An isoleucine in a loop of the target, a rhodanese-like domain-containing protein, offered a hydrophobic surface on which both CDR1 and CDR2 of a nanobody rested. All structures here were computed, and every verdict on binding was a prediction drawn from them, not a measurement.

The target sequence: MMLKSLQERVAEAKRHCTCLSVEEAERLVRETPGVILLDVREPGEHQMDAVQGFINIPRGVLEMKLPELCPHPDHPILMHCATGGRAALSAEALKAMGYRNVHIIDATFDALKARWGQADDGQD

The starting nanobody: EVQLVESGGGLVQPGGSLRLSCAASGFNSDEVFFIGWVRRAPGKGEELVARILPVIDETYYADSVKGRFTISADISKNTAYLQMNSLRVEDTAVYYCARRDVFGYRSRDWDIWGQGTLVTVSS

Computed backbone of the complex, before any changes:
């Protein structure tokens, strides 16, 4: 038996999650007050550059910390990472815990930052 | 009614340290919110210095203060702290403690503000 590649695992996770483009994600945020915005990258990545409004919970501690923030299985959650892969694997894990309203941004961080940064009139 | 009371400001020489406190009262302990510090220097706009989400200990720092300032919270006392080290003249400002609902994601809606505490860094 051969190990599954990262690409195969990510593809499997994406088939079972709600994967959004940057434009679809912006629409979700605009239409859904209170959506929890998560950056599942490592803290160093978030500290170097981040999208306004996203809370950093690294993938490795997500299942531990998210219930403390949001113990509600139907509450809308939107996640990003650098390329979408870590977010997809995170969504798979959260759904296994019983979270039912989980979305990911299936795009690069640069694409997300470019779009989201245009709407920001605050401090970058 | 929620109130925020800052303390710990004052006059300090460059290179010195101060510790600011922000005591919160009158809120439901089940609420999920950021506590942050925003500063305003004379003739300048507001700058978010640091903020913490106490429930999960998630922090953010402005580039201008990274490595010098540390934000923390004591949930049992409903108090946030800003430890300011290696202070510089350009850190001189009025520092306001503020609260923001986690779910205010569309804007920087700091909805509860303290009265501010003056920090002066001067030789």
């Amino acid at each position: 038996m051969m190990l599954k590649s990262l690409q195969e695992r990510v593809a499997e996770a994406k088939r079972h999650c709600t994967c959004l483009s940057v434009e679809e994600a912006e629409r979700l945020v605009r239409e859904t007050p209170g959506v929890i915005l998560l950056d599942v990258r490592e803290p160093g990545e978030h500290q170097m550059d981040a999208v306004q409004g996203f809370i950093n919970i690294p993938r490795g501690v997500l299942e531990m910390k998210l219930p403390e923030l949001c113990p509600h299985p139907d509450h809308p959650i939107l996640m990003h990472c650098a390329t979408g892969g870590r977010a997809a694997l995170s969504a798979e894990a959260l759904k296994a815990m019983g979270y039912r309203n989980v979305h990911i941004i299936d795009a690069t961080f640069d694409a997300l930052k470019a779009r989201w940064g245009q709407a920001d009139d605050g401090q970058d | 009614e929620v109130q925020l009371v800052e303390s710990g400001g004052g006059l300090v020489q460059p290179g010195g340290s101060l510790r600011l406190s922000c005591a919160a009262s009158g809120f439901n302990s089940d609420e999920v919110f950021f506590i942050g510090w925003v500063r305003r220097a004379p003739g300048k706009g507001e700058e978010l210095v640091a903020r913490i989400l106490p429930v999960i200990d998630e922090t953010y720092y402005a580039d201008s203060v990274k490595g010098r300032f540390t934000i923390s919270a004591d949930i049992s006392k409903n108090t946030a702290y800003l430890q300011m080290n290696s202070l510089r003249v350009e850190d001189t400002a009025v520092y306001y403690c503020a609260r923001r609902d986690v779910f205010g994601y569309r804007s920087r809606d700091w909805d509860i503000w303290g009265q501010g505490t003056l920090v002066t860094v001067s030789s």

Residues were numbered sequentially along each chain, with no antibody scheme. That isoleucine was the target's I55, and the binder's F34, L53 and E58 lay against it. Every substitution was made in the binder, and each mutant was compared with its parent, the best design up to that point.

The first mutant was E58->T/R108->G. E58, in CDR2, lay against the target's I55 and N56 and hydrogen-bonded to the N56 backbone, while R108, in CDR3, grazed the target's Q52. The mutant was predicted to engage the target far less tightly than the parent. It had no reliable pose, though threonine may have been too short to replace glutamate.

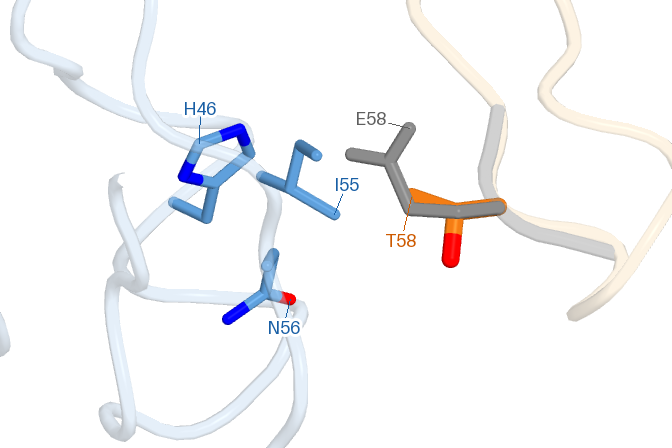
E58->T beside the target's H46, I55 and N56, with the old side chain gray, the new one orange and target residues blue. In every panel, a dashed line is a polar contact in that particular model; the text follows the consensus of the predictions, so the two can differ.

In I56->Q/Y105->I, the CDR2 isoleucine had touched the target's I57, K65 and L69, with a backbone hydrogen bond to K65. Y105, in CDR3, had no steady partner. Once both substitutions were in, predicted affinity was much lower. No dependable pose emerged, and a polar amide may have suited that largely hydrophobic patch poorly.

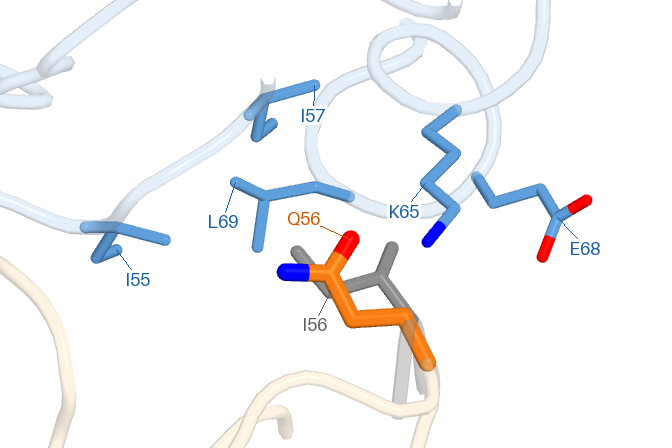
I56->Q near the target's I57, K65 and L69.

F103->L/R108->G changed CDR3, where F103 rested on the target's I36 and H75 and R108 brushed its Q52. The result was a looser binder in the model. The pose shifted: L103 kept the same partners, while the binder's V32 replaced I56 against the target's L69. Neither substitution could be singled out.

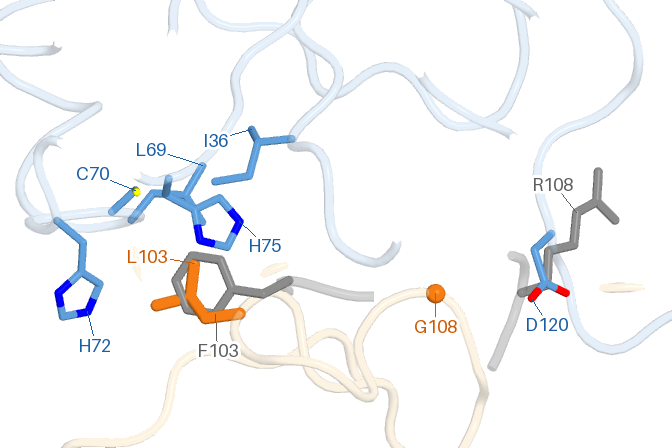
F103->L/R108->G with the target's I36, L69 and H75.

I56->G/Y105->F removed the side chain facing the target's I57, K65 and L69, along with the hydroxyl of the unengaged tyrosine. When the pair was introduced, the computed complex was far weaker. It could not be placed reliably, plausibly because glycine gave up hydrophobic packing and loosened CDR2.

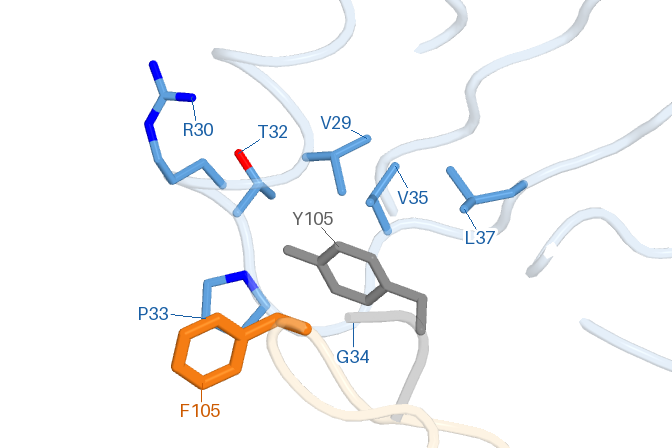
Y105->F near the target's V29, P33, G34 and V35.

Y105->V/R108->N replaced a tyrosine without steady contacts and an arginine that only skimmed the target's Q52. With these applied, predicted binding was roughly maintained, and the parent stayed. Neither new residue held a contact, suggesting that these positions mattered little in this pose.

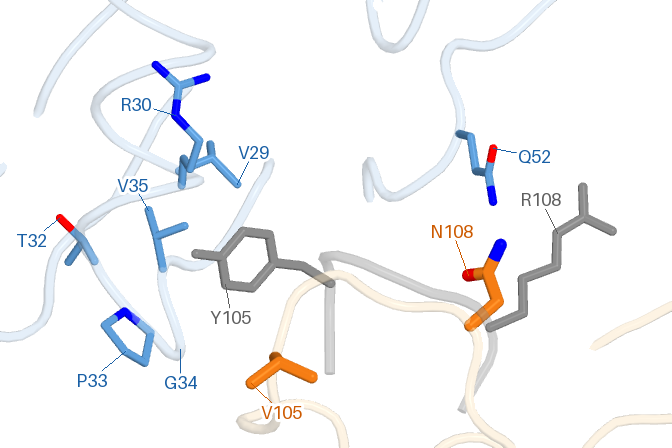
Y105->V/R108->N with the target's V29, P33, V35 and Q52.

V55->H/Y105->H altered the same tyrosine and a CDR2 valine that sat against the target's E68 and L69. This binder was expected to hold the target less tightly than the parent. Its pose was uncertain. Since position 105 had tolerated valine, the bulkier, more polar residue at 55 was the likelier cause.

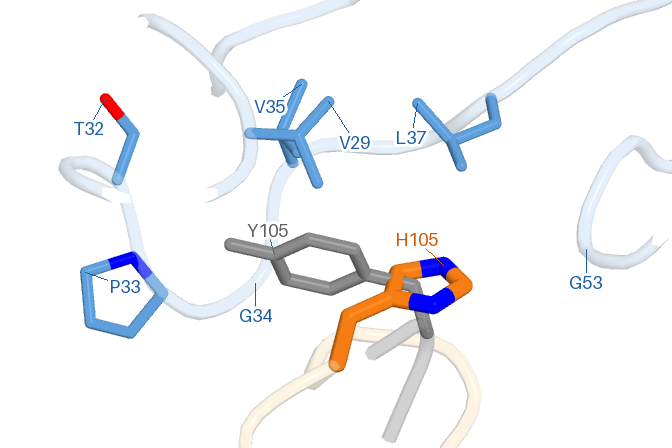
Y105->H near the target's V29, P33, V35 and L37.

R106->I/R108->N exchanged the CDR3 arginines, of which R106 leaned on the target's R30 and R108 grazed its Q52. With both exchanged, computed affinity was lower, and no pose was trustworthy. N108 had been tolerated earlier, which pointed tentatively to the loss of R106.

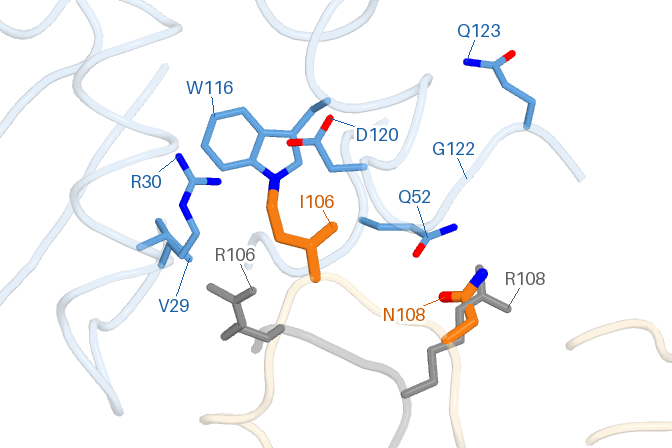
R106->I/R108->N with the target's V29, R30 and Q52.

F103->L/D109->E revisited the ring on the target's I36 and H75 and lengthened a CDR3 aspartate that had no steady contact. The result was a tighter predicted binder, and it became the parent. L103 reached the target's C70 as well as I36 and H75, and E109 brushed its G122. The pose shifted, costing the binder's I56 its hydrogen bond to the target's K65 and its contact with L69. Because F103->L had fared worse alongside R108->G, the gain could be credited only to the pair.

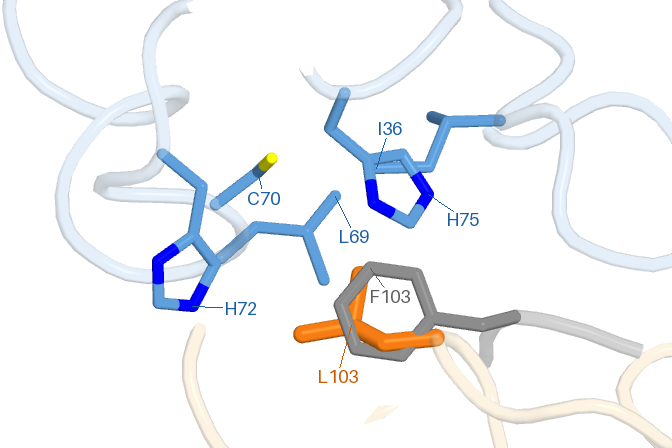
F103->L among the target's I36, C70 and H75.

L103->G/S107->K removed that leucine from the target's I36, C70 and H75, and replaced a CDR3 serine hydrogen-bonded to its P33 backbone. When these were introduced, the modelled complex was weaker. In a shifted pose, G103 only grazed the target's G34 and V35, and K107 found no partner. The binder's L48 met the target's D124, and G104 bonded backbone to backbone with its V35, apparently too little to offset the losses.

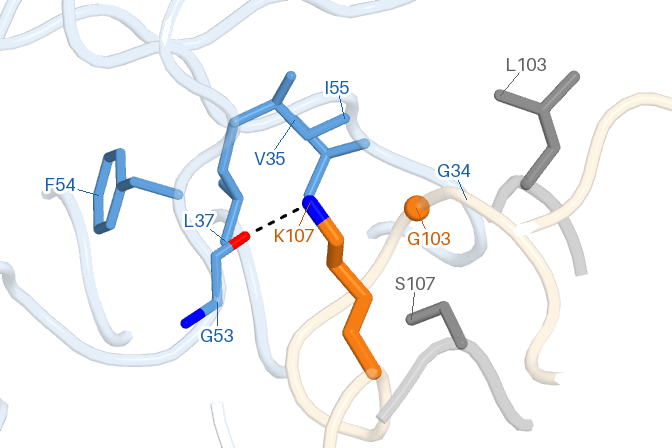
L103->G/S107->K with the target's G34, V35, L37 and I55.

In L53->M/G104->I, the CDR2 leucine had rested on the target's I55 and L69, and the CDR3 glycine had skimmed its P33 and G34. With both applied, predicted binding was sharply reduced. No reliable pose remained, and a branched side chain at 104 may have crowded the target's loop.

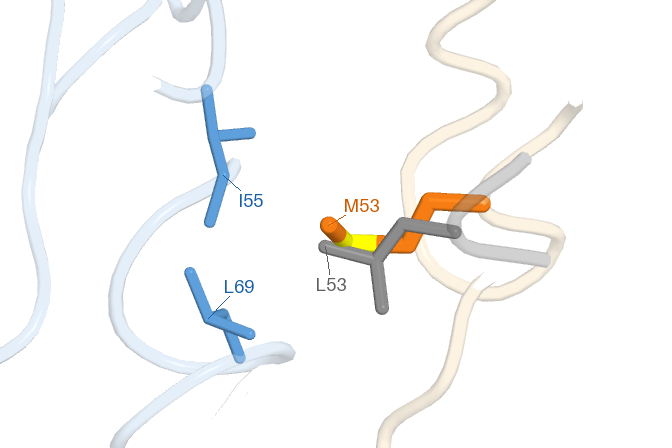
L53->M beside the target's I55 and L69.

V55->I/I56->V swapped neighbours in CDR2, where V55 touched the target's E68 and L69 and I56 touched its I57 and K65. The mutant was predicted to engage less tightly than the parent. Position 55 kept only E68, while V56 kept K65 and regained the backbone bond to it but lost I57. The lost hydrophobic packing probably outweighed that bond.

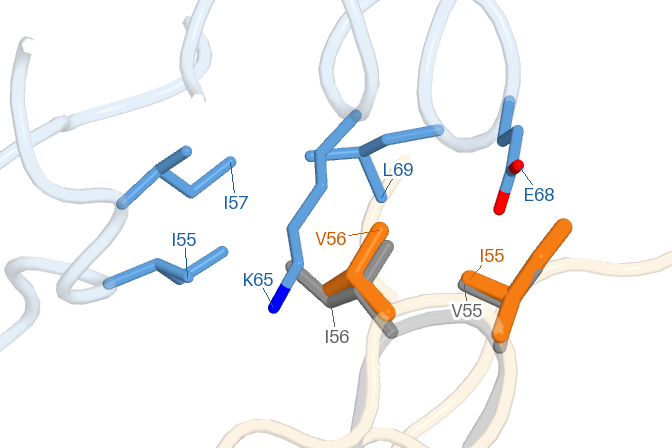
V55->I/I56->V with the target's I57, K65, E68 and L69.

R51->Y/R108->K changed a CDR2 arginine that brushed the target's F54 and I55, and one in CDR3 that now lay on its V29. Once they were replaced, expected affinity was far lower. Without a dependable pose, the contacts could not explain the drop.

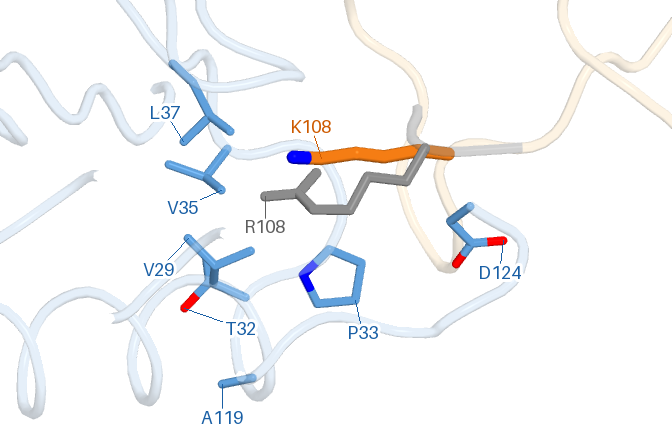
R108->K near the target's V29, P33 and L37.

V32->I/E58->Q enlarged a CDR1 valine resting on the target's L69 and neutralized the glutamate at its I55 and N56. The result was a much looser binder in the model, with no credible pose. Either the charge at 58 mattered or space at 32 was tight, or perhaps both.

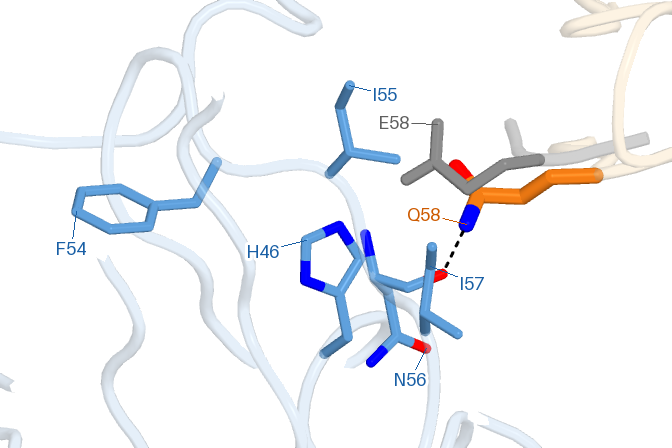
E58->Q beside the target's H46, I55 and N56.

E58->D/G104->A shortened that same glutamate and added a methyl to the glycine skimming the target's P33 and G34. When the pair was introduced, the predicted complex was weaker. D58 kept the target's I55 and the bond to its N56 backbone but no longer packed against N56, and A104 had no steady contact. Reach at 58 may have mattered as well as charge.

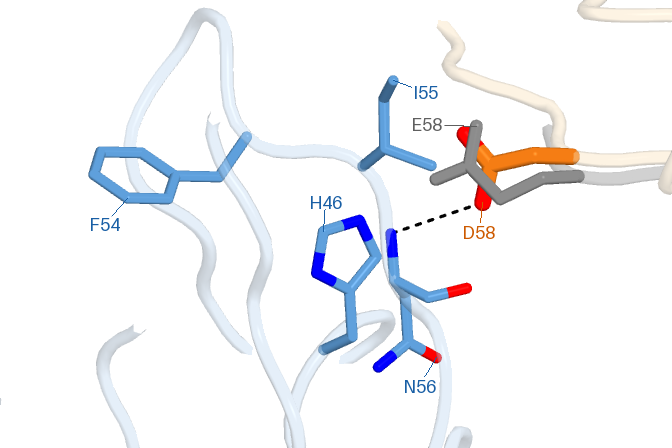
E58->D beside the target's H46, I55 and N56.

V102->I/R108->Y altered CDR3, where V102 lightly touched the target's G34, I36, I55 and L69, and R108 lay on its V29. With these applied, computed binding was greatly reduced. The pose was too uncertain to reveal why.

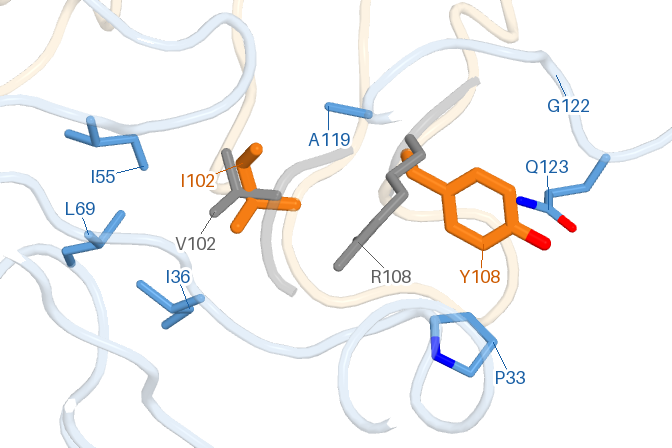
V102->I/R108->Y with the target's P33, I36, I55 and L69.

I56->L/V102->D reshaped the side chain on the target's I57 and K65 and put a charge in place of that lightly engaged valine. This binder was predicted to engage the target more tightly than the parent, and it became the new parent. L56 reached the target's L69 as well as I57 and K65, while D102 had no steady contact. As the pose shifted, the binder's E58 and the T59 backbone gained hydrogen bonds to the target's H46, and framework L48 met its Q52. The binder's L53 left the target's I55 and L69, and V55 left its E68. Leucine's shape may have fitted the patch better, but neither substitution was tested alone.

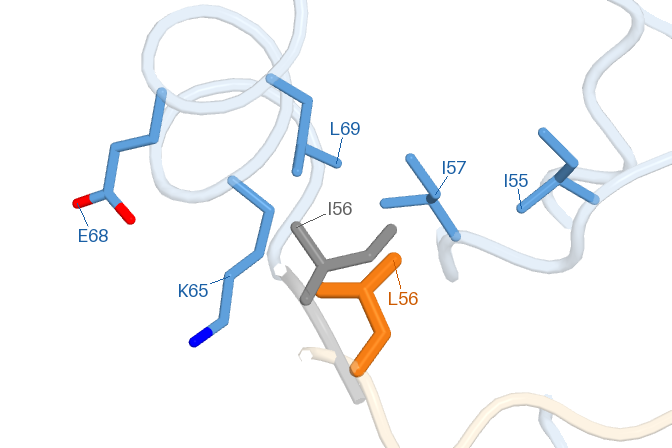
I56->L among the target's I57, K65 and L69.

In L103->F/Y105->L, the leucine had lain on the target's I36, I55 and L69. Y105 had by now settled against its V29 and L37, bonding backbone to backbone with G34 and V35. Once both substitutions were in, predicted affinity was far lower. F103 lost the target's I55, which the binder's L53 regained, and L105 held nothing. The binder's V32 and T59 also lost their partners. Tyrosine, dispensable earlier, had plausibly become an anchor in this pose, although F103 may have shared the blame.

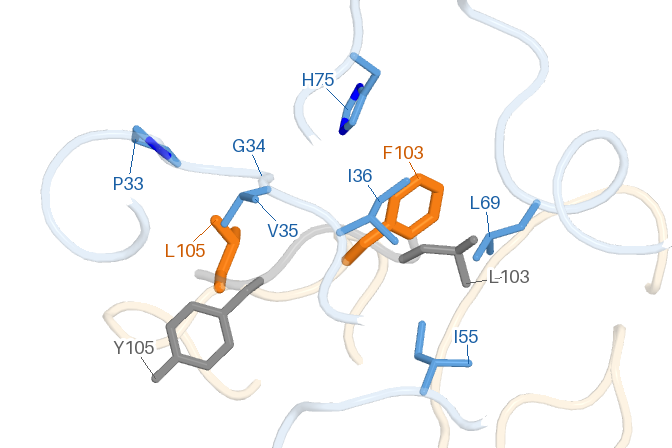
L103->F/Y105->L with the target's G34, V35, I36, I55 and L69.

V55->L/E58->S changed a valine that now just grazed the target's L69, and the glutamate that lay on its I55 and N56 and bonded to H46 and the N56 backbone. The result was a far looser predicted binder. L55 still only grazed L69, while S58 barely reached I55 and N56 and made neither hydrogen bond, the likeliest source of the loss.

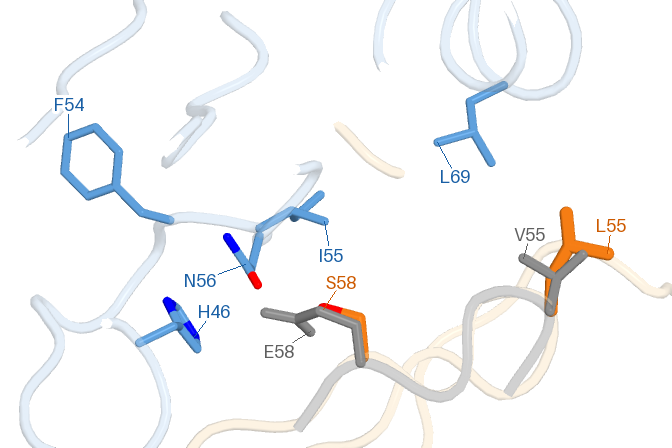
V55->L/E58->S with the target's H46, I55, N56 and L69.

The best design overall carried I56->L/V102->D/F103->L/D109->E. It was predicted to bind far better than the starting nanobody, with moderate confidence in its modelled interface.

Its sequence: EVQLVESGGGLVQPGGSLRLSCAASGFNSDEVFFIGWVRRAPGKGEELVARILPVLDETYYADSVKGRFTISADISKNTAYLQMNSLRVEDTAVYYCARRDDLGYRSREWDIWGQGTLVTVSS

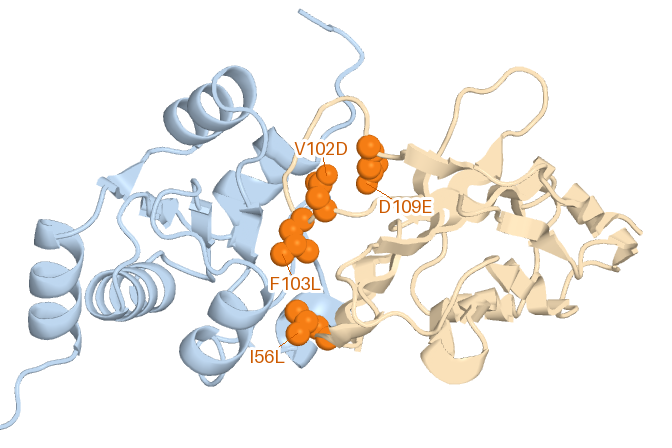
The whole final complex, with the target pale blue, the binder pale orange and side chains that differ from the start as orange spheres.

The predictions favored hydrophobic cover for the target's I36, I55, I57 and L69, supplied by the binder's V32, F34 and leucines at 56 and 103. They also favored glutamate at 58, long enough to bond to both the target's H46 and its N56 backbone, and every mutant that replaced it fared worse. In the final pose they favored tyrosine at 105, against the target's V29 and L37. Around this core, the binder's R51 bonded to the target's F54 backbone, Y60 lay on its A50, V51 and Q52, and D63 formed a salt bridge with its K113, though close to the like-charged D49. Since substitutions came in pairs, the warnings were tentative: the predictions disfavored glycine or glutamine at 56, glycine at 103, larger residues at 55 or 104, and a shorter or neutral side chain at 58.